Editing a nanobody against a Chryseobacterium protein

The target is a muconolactone isomerase domain-containing protein from Chryseobacterium.

Target sequence: MIKMKTVIANVINDLAKIPNLDELMPKEMARATELVEQGTLKHLFIKDDHMGAVLVLANVNAEEAKKVMESFPMFPHFQEIIYTETEQSF

Starting nanobody, numbered sequentially along the chain: QWQLVESGGGLVQAGGSLRLSCTASGFTFTVIVMGWYRQTAGNEREWVAFISSNGITLYADSVKGRFTISRDNAKNTVYLQMNSLKPEDTAVYYCATLDKRVGDTFSWGQGTPVTVSS

Modelled complex:
Amino acid sequence: MIKMKTVIANVINDLAKIPNLDELMPKEMARATELVEQGTLKHLFIKDDHMGAVLVLANVNAEEAKKVMESFPMFPHFQEIIYTETEQSF
Amino acid sequence: QWQLVESGGGLVQAGGSLRLSCTASGFTFTVIVMGWYRQTAGNEREWVAFISSNGITLYADSVKGRFTISRDNAKNTVYLQMNSLKPEDTAVYYCATLDKRVGDTFSWGQGTPVTVSS
Repeated sequence: MIKMKTVIANVINDLAKIPNLDELMPKEMARATELVEQGTLKHLFIKDDHMGAVLVLANVNAEEAKKVMESFPMFPHFQEIIYTETEQSF
Repeated sequence: QWQLVESGGGLVQAGGSLRLSCTASGFTFTVIVMGWYRQTAGNEREWVAFISSNGITLYADSVKGRFTISRDNAKNTVYLQMNSLKPEDTAVYYCATLDKRVGDTFSWGQGTPVTVSS
């Protein structure tokens, strides 16, 4: 069994505070789509409280995960990102 | 020259359903993101739902559970199934696409008006 090194990126983000949300939302989605196609983004969960998202990033270390998150158009507006280094068990 | 062709709007009673469609013609590639904005009188256009070429979907909170977006990648066509319609869904609905190869965002249609009567 190959265990994949993953990083969980927990984004704290208040959409109500983002200027130009209508412009940025589809751009954010387009970047996420690219990352899924590259195999880097495995899962994206939208939080029930609407205050951000949780991303599962595959085959990256902590520094690489930060660069991935910096590539999102909304990155300048994220309030905080909490990174947790993990190893996928199953 | 490429263009967006929208259809499916109309008048419907509250609780009813409508299905919108939009084809982005003239492209030689599958557009990465397609979806819908809507605009009510006196307000700025707001996003409604988007779907990516690999099936990632995003819905505005006001429509979650009632609207379903889908697409046919081969035709660059997006569909919006609108169920359990409310008077506050009354708006002009605009199709939109996003792909850096043709710019970031555009809307070419006149929009398709949707009126939900109480």

All structures and binding effects here are computed predictions, not experimental measurements.

Step 1. Does editing the binder from I to M at position 51 and S to L at position 53 sacrifice binding strength? Result: Yes, predicted strength falls, and the starting design remains the reference. In CDR2, I51 only grazes target M29, and S53 grazes target T33 and E37. The variant has no reliable pose, so contacts cannot explain the loss.

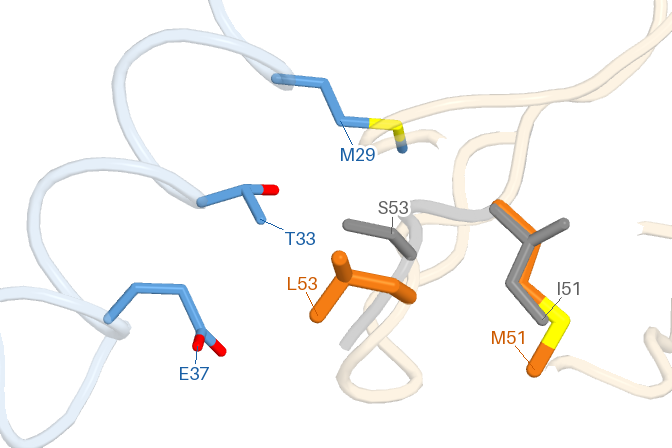
The edits at 51 and 53 near target M29, T33 and E37, with old side chains gray, new ones orange and target residues blue. These views use one predicted model apiece and draw its polar contacts as dashes; the text follows the consensus of the predictions, so the two can differ.

Step 2. Is D to Y at position 104 deleterious to binding? Result: Yes, it is predicted to be deleterious. D104 in CDR3 lightly touches target K27, and the variant cannot be placed with confidence. Losing a negative charge near that lysine may matter, as may the added bulk.

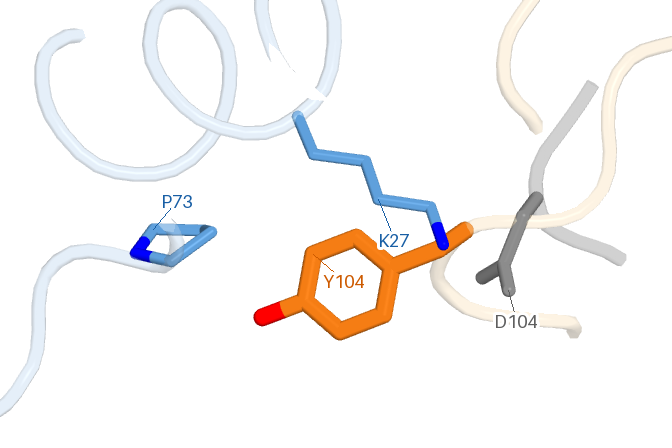
D to Y at 104, overlaid on the reference pose near target K27 and P73.

Step 3. What would you expect from V to M at position 33 with N to H at position 54? Result: Expect weaker binding, likely. Binder V33 rests against target M29 and A30, while N54 brushes target T33 and V36. No dependable pose emerges afterward. Methionine may crowd the valine's spot, but either edit could be responsible.

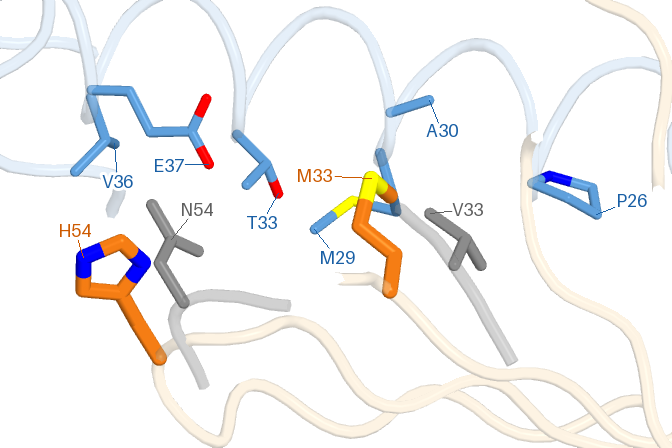
The edits at 33 and 54 near target M29, A30, T33 and V36.

Step 4. Does L to Y at position 98 make a better or a worse binder? Result: A far better binder, by prediction, and the new reference. L98 packs against target P26 and K27, whereas Y98 covers K27 and A30. Binder F106 also gains contact with target P26 and K27, though W47 loses target M25 and I56 loses target M29. The broad ring plausibly seats CDR3 better along this helix.

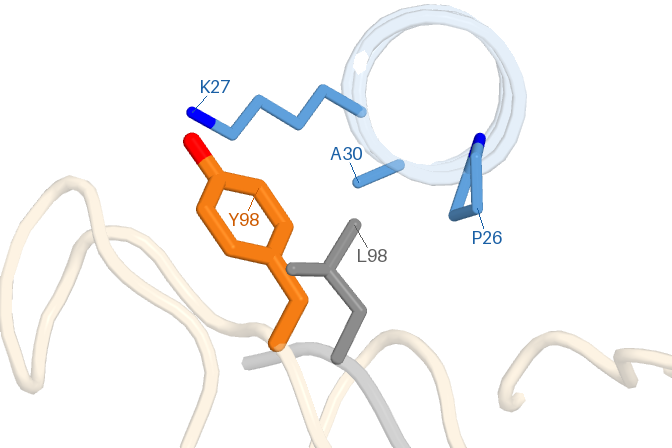
L to Y at 98 beside target P26, K27 and A30.

Step 5. Do N to Q at position 54 and Y to K at position 98 sacrifice binding strength? Result: Yes, a great deal of predicted strength. The reference sets N54 against target T33 and Y98 against target K27 and A30; the variant has no convincing placement. Trading a ring for a positive charge beside target K27 looks costly, although that edit is not isolated.

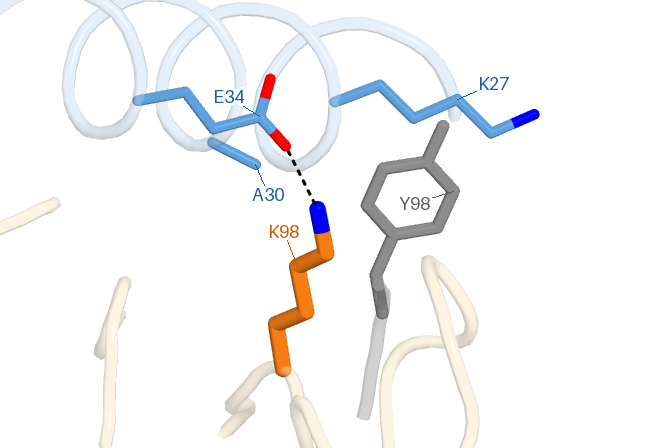
Y to K at 98 near target K27, A30 and E34.

Step 6. Is K to T at position 100 deleterious to binding? Result: Yes, severely so in the model. K100 forms a salt bridge with target E34, which the short, neutral threonine hardly reaches. Binder W47 also loses a hydrogen bond to target D22. The likely problem is giving up a charge pair with nothing in return.

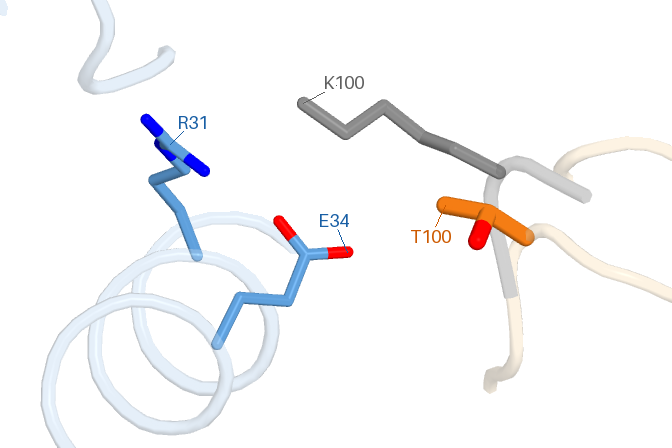
K to T at 100 near target R31 and E34.

Step 7. What would you expect from N to V at position 54 with F to I at position 106? Result: Expect stronger binding, probably; both edits join the reference. V54 extends the asparagine's contact with target T33 to V36 and E37, suggesting that a compact nonpolar group suits this patch. I106 keeps target E23 and P26 but gives up K27. Elsewhere, binder V33 gains target P26, W47 regains target M25, and S53 loses a hydrogen bond to target E37. Neither edit can take sole credit.

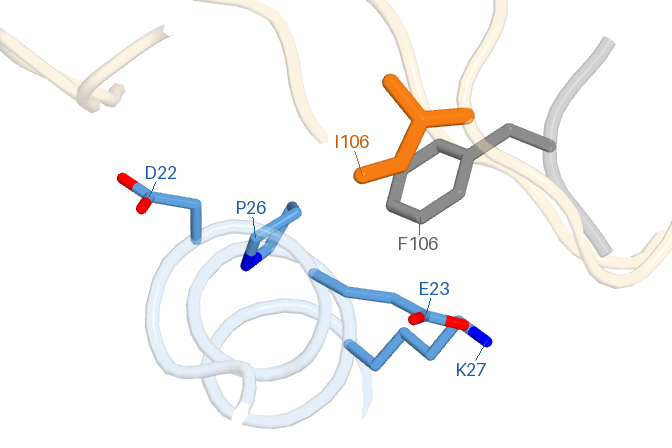
F to I at 106 beside target E23, P26 and K27.

Step 8. Do L to T at position 58 and K to Y at position 100 make a better or a worse binder? Result: Neither; predicted binding stays comparable, and the reference stands. T58 retains the leucine's contacts with target M25 and M29 but misses I46. Y100 exchanges the salt bridge to target E34 for packing against A30, which may compensate in a way threonine at 100 does not.

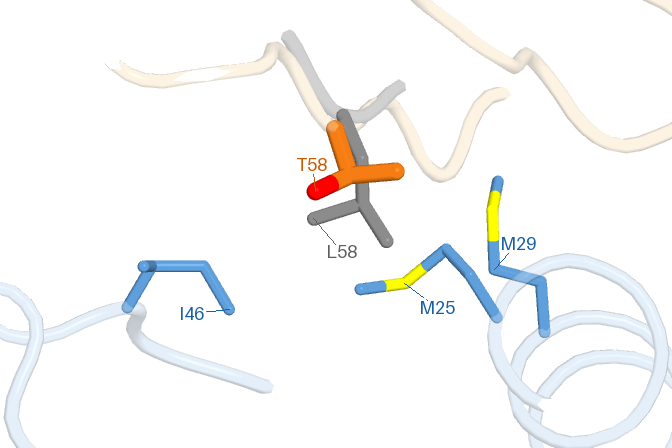
L to T at 58 near target M25, M29 and I46.

Step 9. Do V to Y at position 33 and V to Q at position 54 sacrifice binding strength? Result: Yes, computed strength drops sharply. Binder V33 nestles among target P26, M29 and A30, and V54 meets target T33, V36 and E37. The variant's pose is uncertain, perhaps because one or both larger side chains cannot fit against the helix.

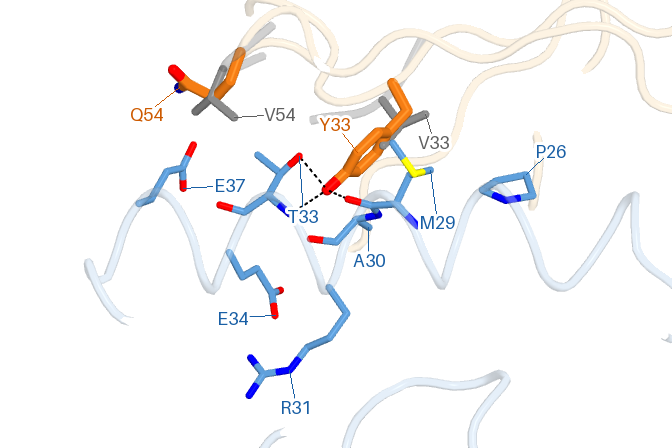
The edits at 33 and 54 near target P26, M29, A30, T33 and E37.

Step 10. Is F to D at position 50, together with T to I at position 57, deleterious? Result: No; the pair is predicted to be advantageous and enters the reference. F50 touches target M25, P26 and M29, while D50 keeps only M29. Position 57 just skims that methionine either way. In the framework, Y37, W47 and W108 gain packing against target P26, L15 and D22 respectively, as Y37 and W47 lose hydrogen bonds to D22. Removing the ring may let this face settle differently.

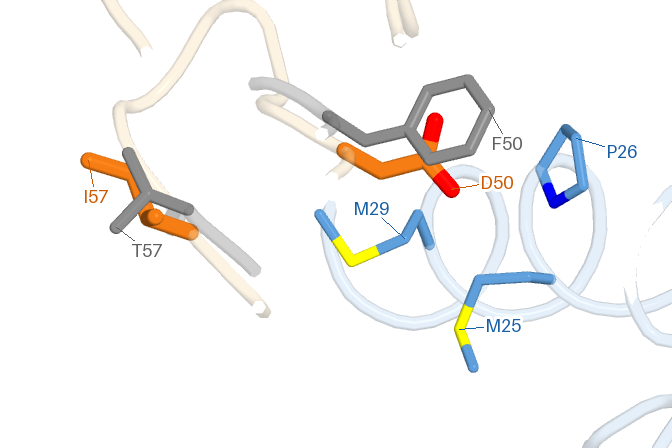
The edits at 50 and 57 beside target M25, P26 and M29.

Step 11. What would you expect from I to L at position 32 with I to E at position 56? Result: Expect much weaker binding. Binder I32 lies against target A30 and T33, and I56 against target M29 and A32. The variant yields no trustworthy pose. A charge on that nonpolar patch is a plausible cause, though the altered branching at 32 could contribute.

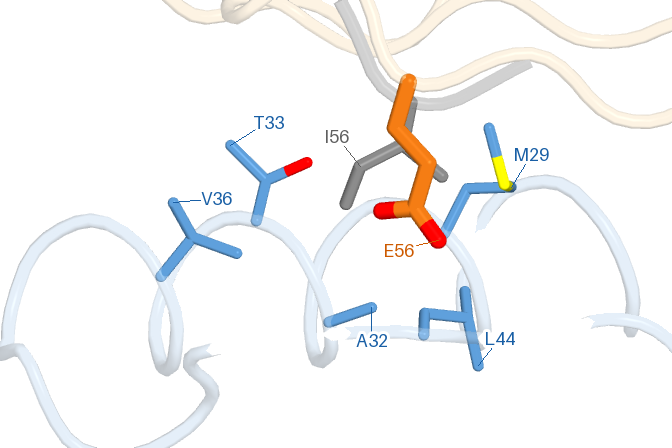
I to E at 56, overlaid on the reference pose near target M29, A32 and L44.

Step 12. Do V to Q at position 54 and Y to M at position 98 make a better or a worse binder? Result: A far worse one, as modelled. V54 covers target T33, V36 and E37, and Y98 now spans target P26, K27 and A30. Their flexible replacements may pack less neatly, but no reliable pose is available to confirm it.

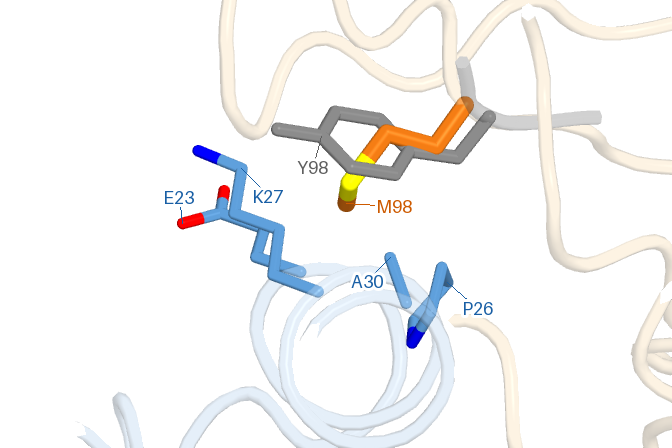
Y to M at 98, overlaid on the reference pose near target P26, K27 and A30.

Step 13. Does L to D at position 58 sacrifice binding strength? Result: Yes, the predicted loss is large. L58 contacts target M29 and I46, and the aspartate variant cannot be confidently positioned. Burying a carboxylate against these greasy side chains probably costs hydration without supplying a partner for the charge.

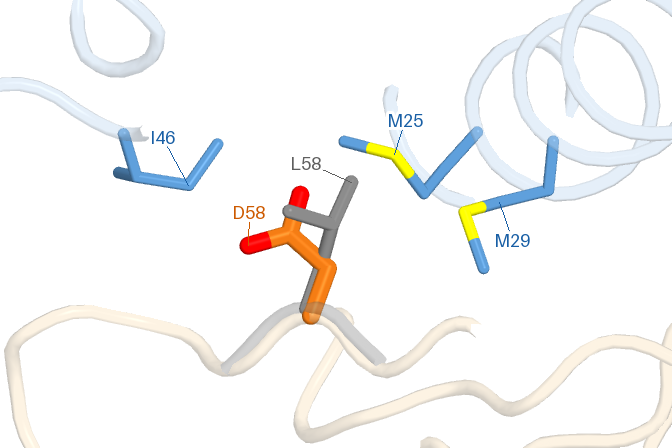
L to D at 58, overlaid on the reference pose near target M25, M29 and I46.

Step 14. Are L to V at position 58 and D to Y at position 104 deleterious? Result: Yes, the model finds them deleterious. The shorter V58 keeps target M29 but swaps I46 for M25. Y104 leans on target P26, replacing D104's backbone hydrogen bond to target K27. Binder S52 also loses packing against target T33. The outcome echoes step 2, although both edits may contribute.

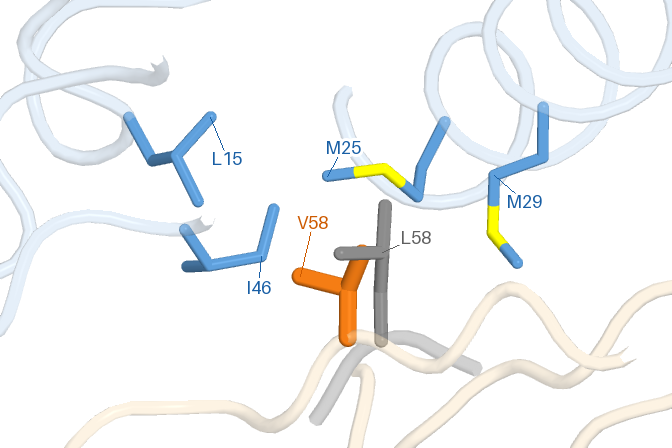
L to V at 58 near target M25, M29 and I46.

Step 15. What would you expect from S to Q at position 52? Result: Expect far weaker binding, likely. S52 sits against target T33 and hydrogen bonds to it, while the glutamine variant lacks a credible pose. Glutamine can form hydrogen bonds too, so its extra length is the likelier problem.

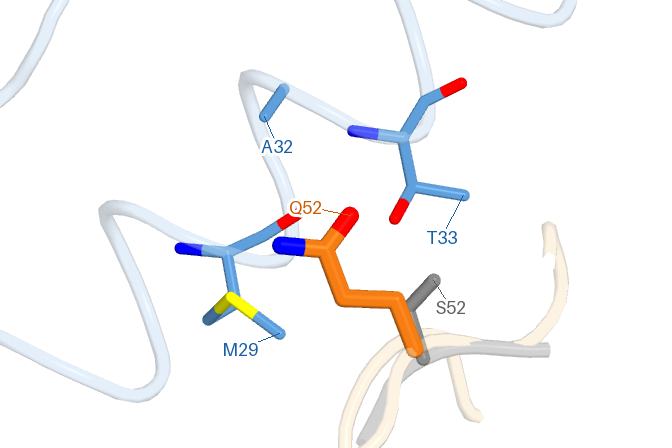
S to Q at 52, overlaid on the reference pose near target M29, A32 and T33.

Step 16. Do D to F at position 50 and T to D at position 105 make a better or a worse binder? Result: A worse binder, by prediction. F50 regains target P26 and the framework's hydrogen bonds to target D22 return, but the packing gained in step 10 disappears. Neither residue at 105 makes steady target contact, which points toward position 50 without proving it.

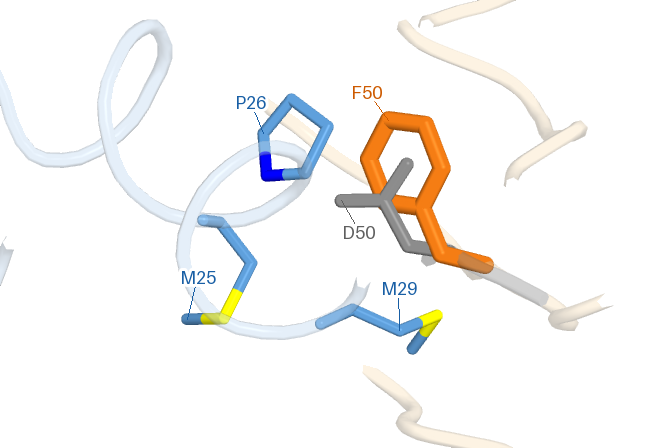
D to F at 50 beside target M25, P26 and M29.

Step 17. Do L to W at position 58 and Y to N at position 98 sacrifice binding strength? Result: Yes, predicted strength falls steeply. L58 meets target M29 and I46, and Y98 covers target P26, K27 and A30. The new pose is unresolved; tryptophan may be too large for its site, asparagine too small and polar, or both.

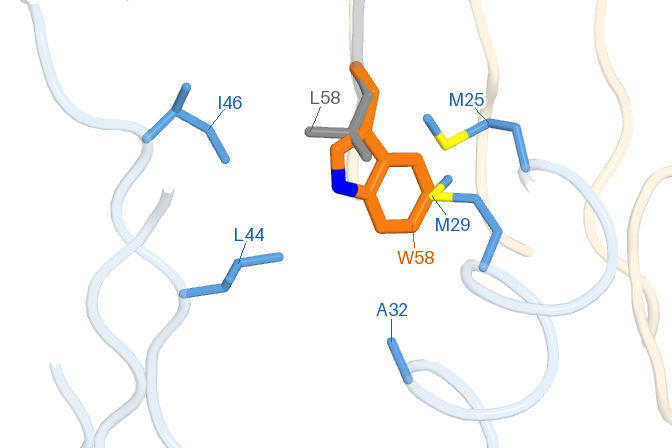
L to W at 58, overlaid on the reference pose near target M25, M29 and I46.

Step 18. Are D to F at position 50 and K to T at position 100 deleterious? Result: Yes, deleterious in the prediction. F50 again adds target P26, while binder Y37 and W47 lose packing against target P26 and L15. T100 forfeits the salt bridge to target E34. Both changes resemble earlier losses, but their shares cannot be separated.

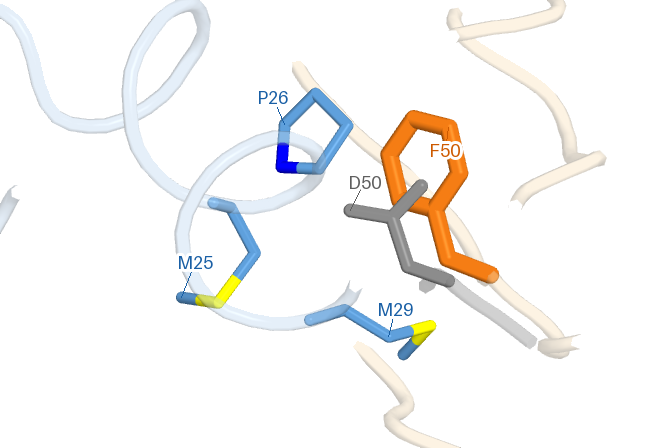
D to F at 50 with target M25, P26 and M29.

The best design overall comes from step 10 and is predicted to bind far better than the start. It carries F to D at 50, N to V at 54, T to I at 57, L to Y at 98 and F to I at 106.

Final sequence: QWQLVESGGGLVQAGGSLRLSCTASGFTFTVIVMGWYRQTAGNEREWVADISSVGIILYADSVKGRFTISRDNAKNTVYLQMNSLKPEDTAVYYCATYDKRVGDTISWGQGTPVTVSS

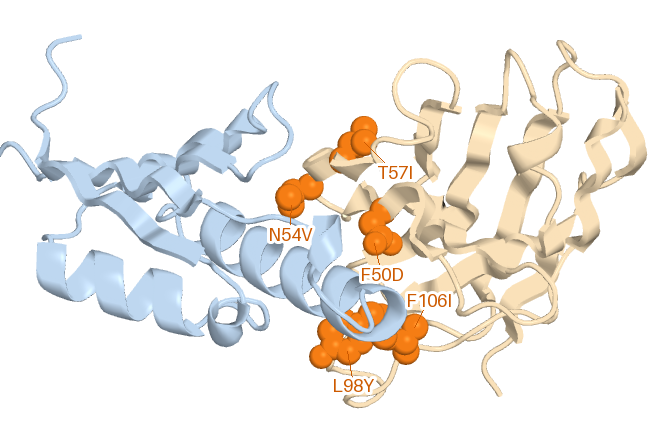
The final complex, with the target pale blue, the binder pale orange and side chains that differ from the start as orange spheres.

The predictions favor close packing along the target's helical surface from L21 to E37. In CDR3, that means tyrosine at 98 over target P26, K27 and A30, lysine at 100 pairing with target E34, and aspartate at 104 near target K27. Tyrosine at 100 appears tolerable, though it is only tried alongside another edit.

Around target M29 and T33, the favored binder has aliphatic side chains at 32, 33, 54, 56 and 58, plus a small hydrogen-bonding serine at 52. Aspartate at 50 seems preferable to phenylalanine, perhaps because it lets framework Y37, W47 and W108 pack against the target.

Single edits argue against aspartate at 58, glutamine at 52, threonine at 100 and tyrosine at 104. Paired edits suggest, less firmly, avoiding bulk at 33, 54 and 58, negative charge at 56, and loss of the ring at 98.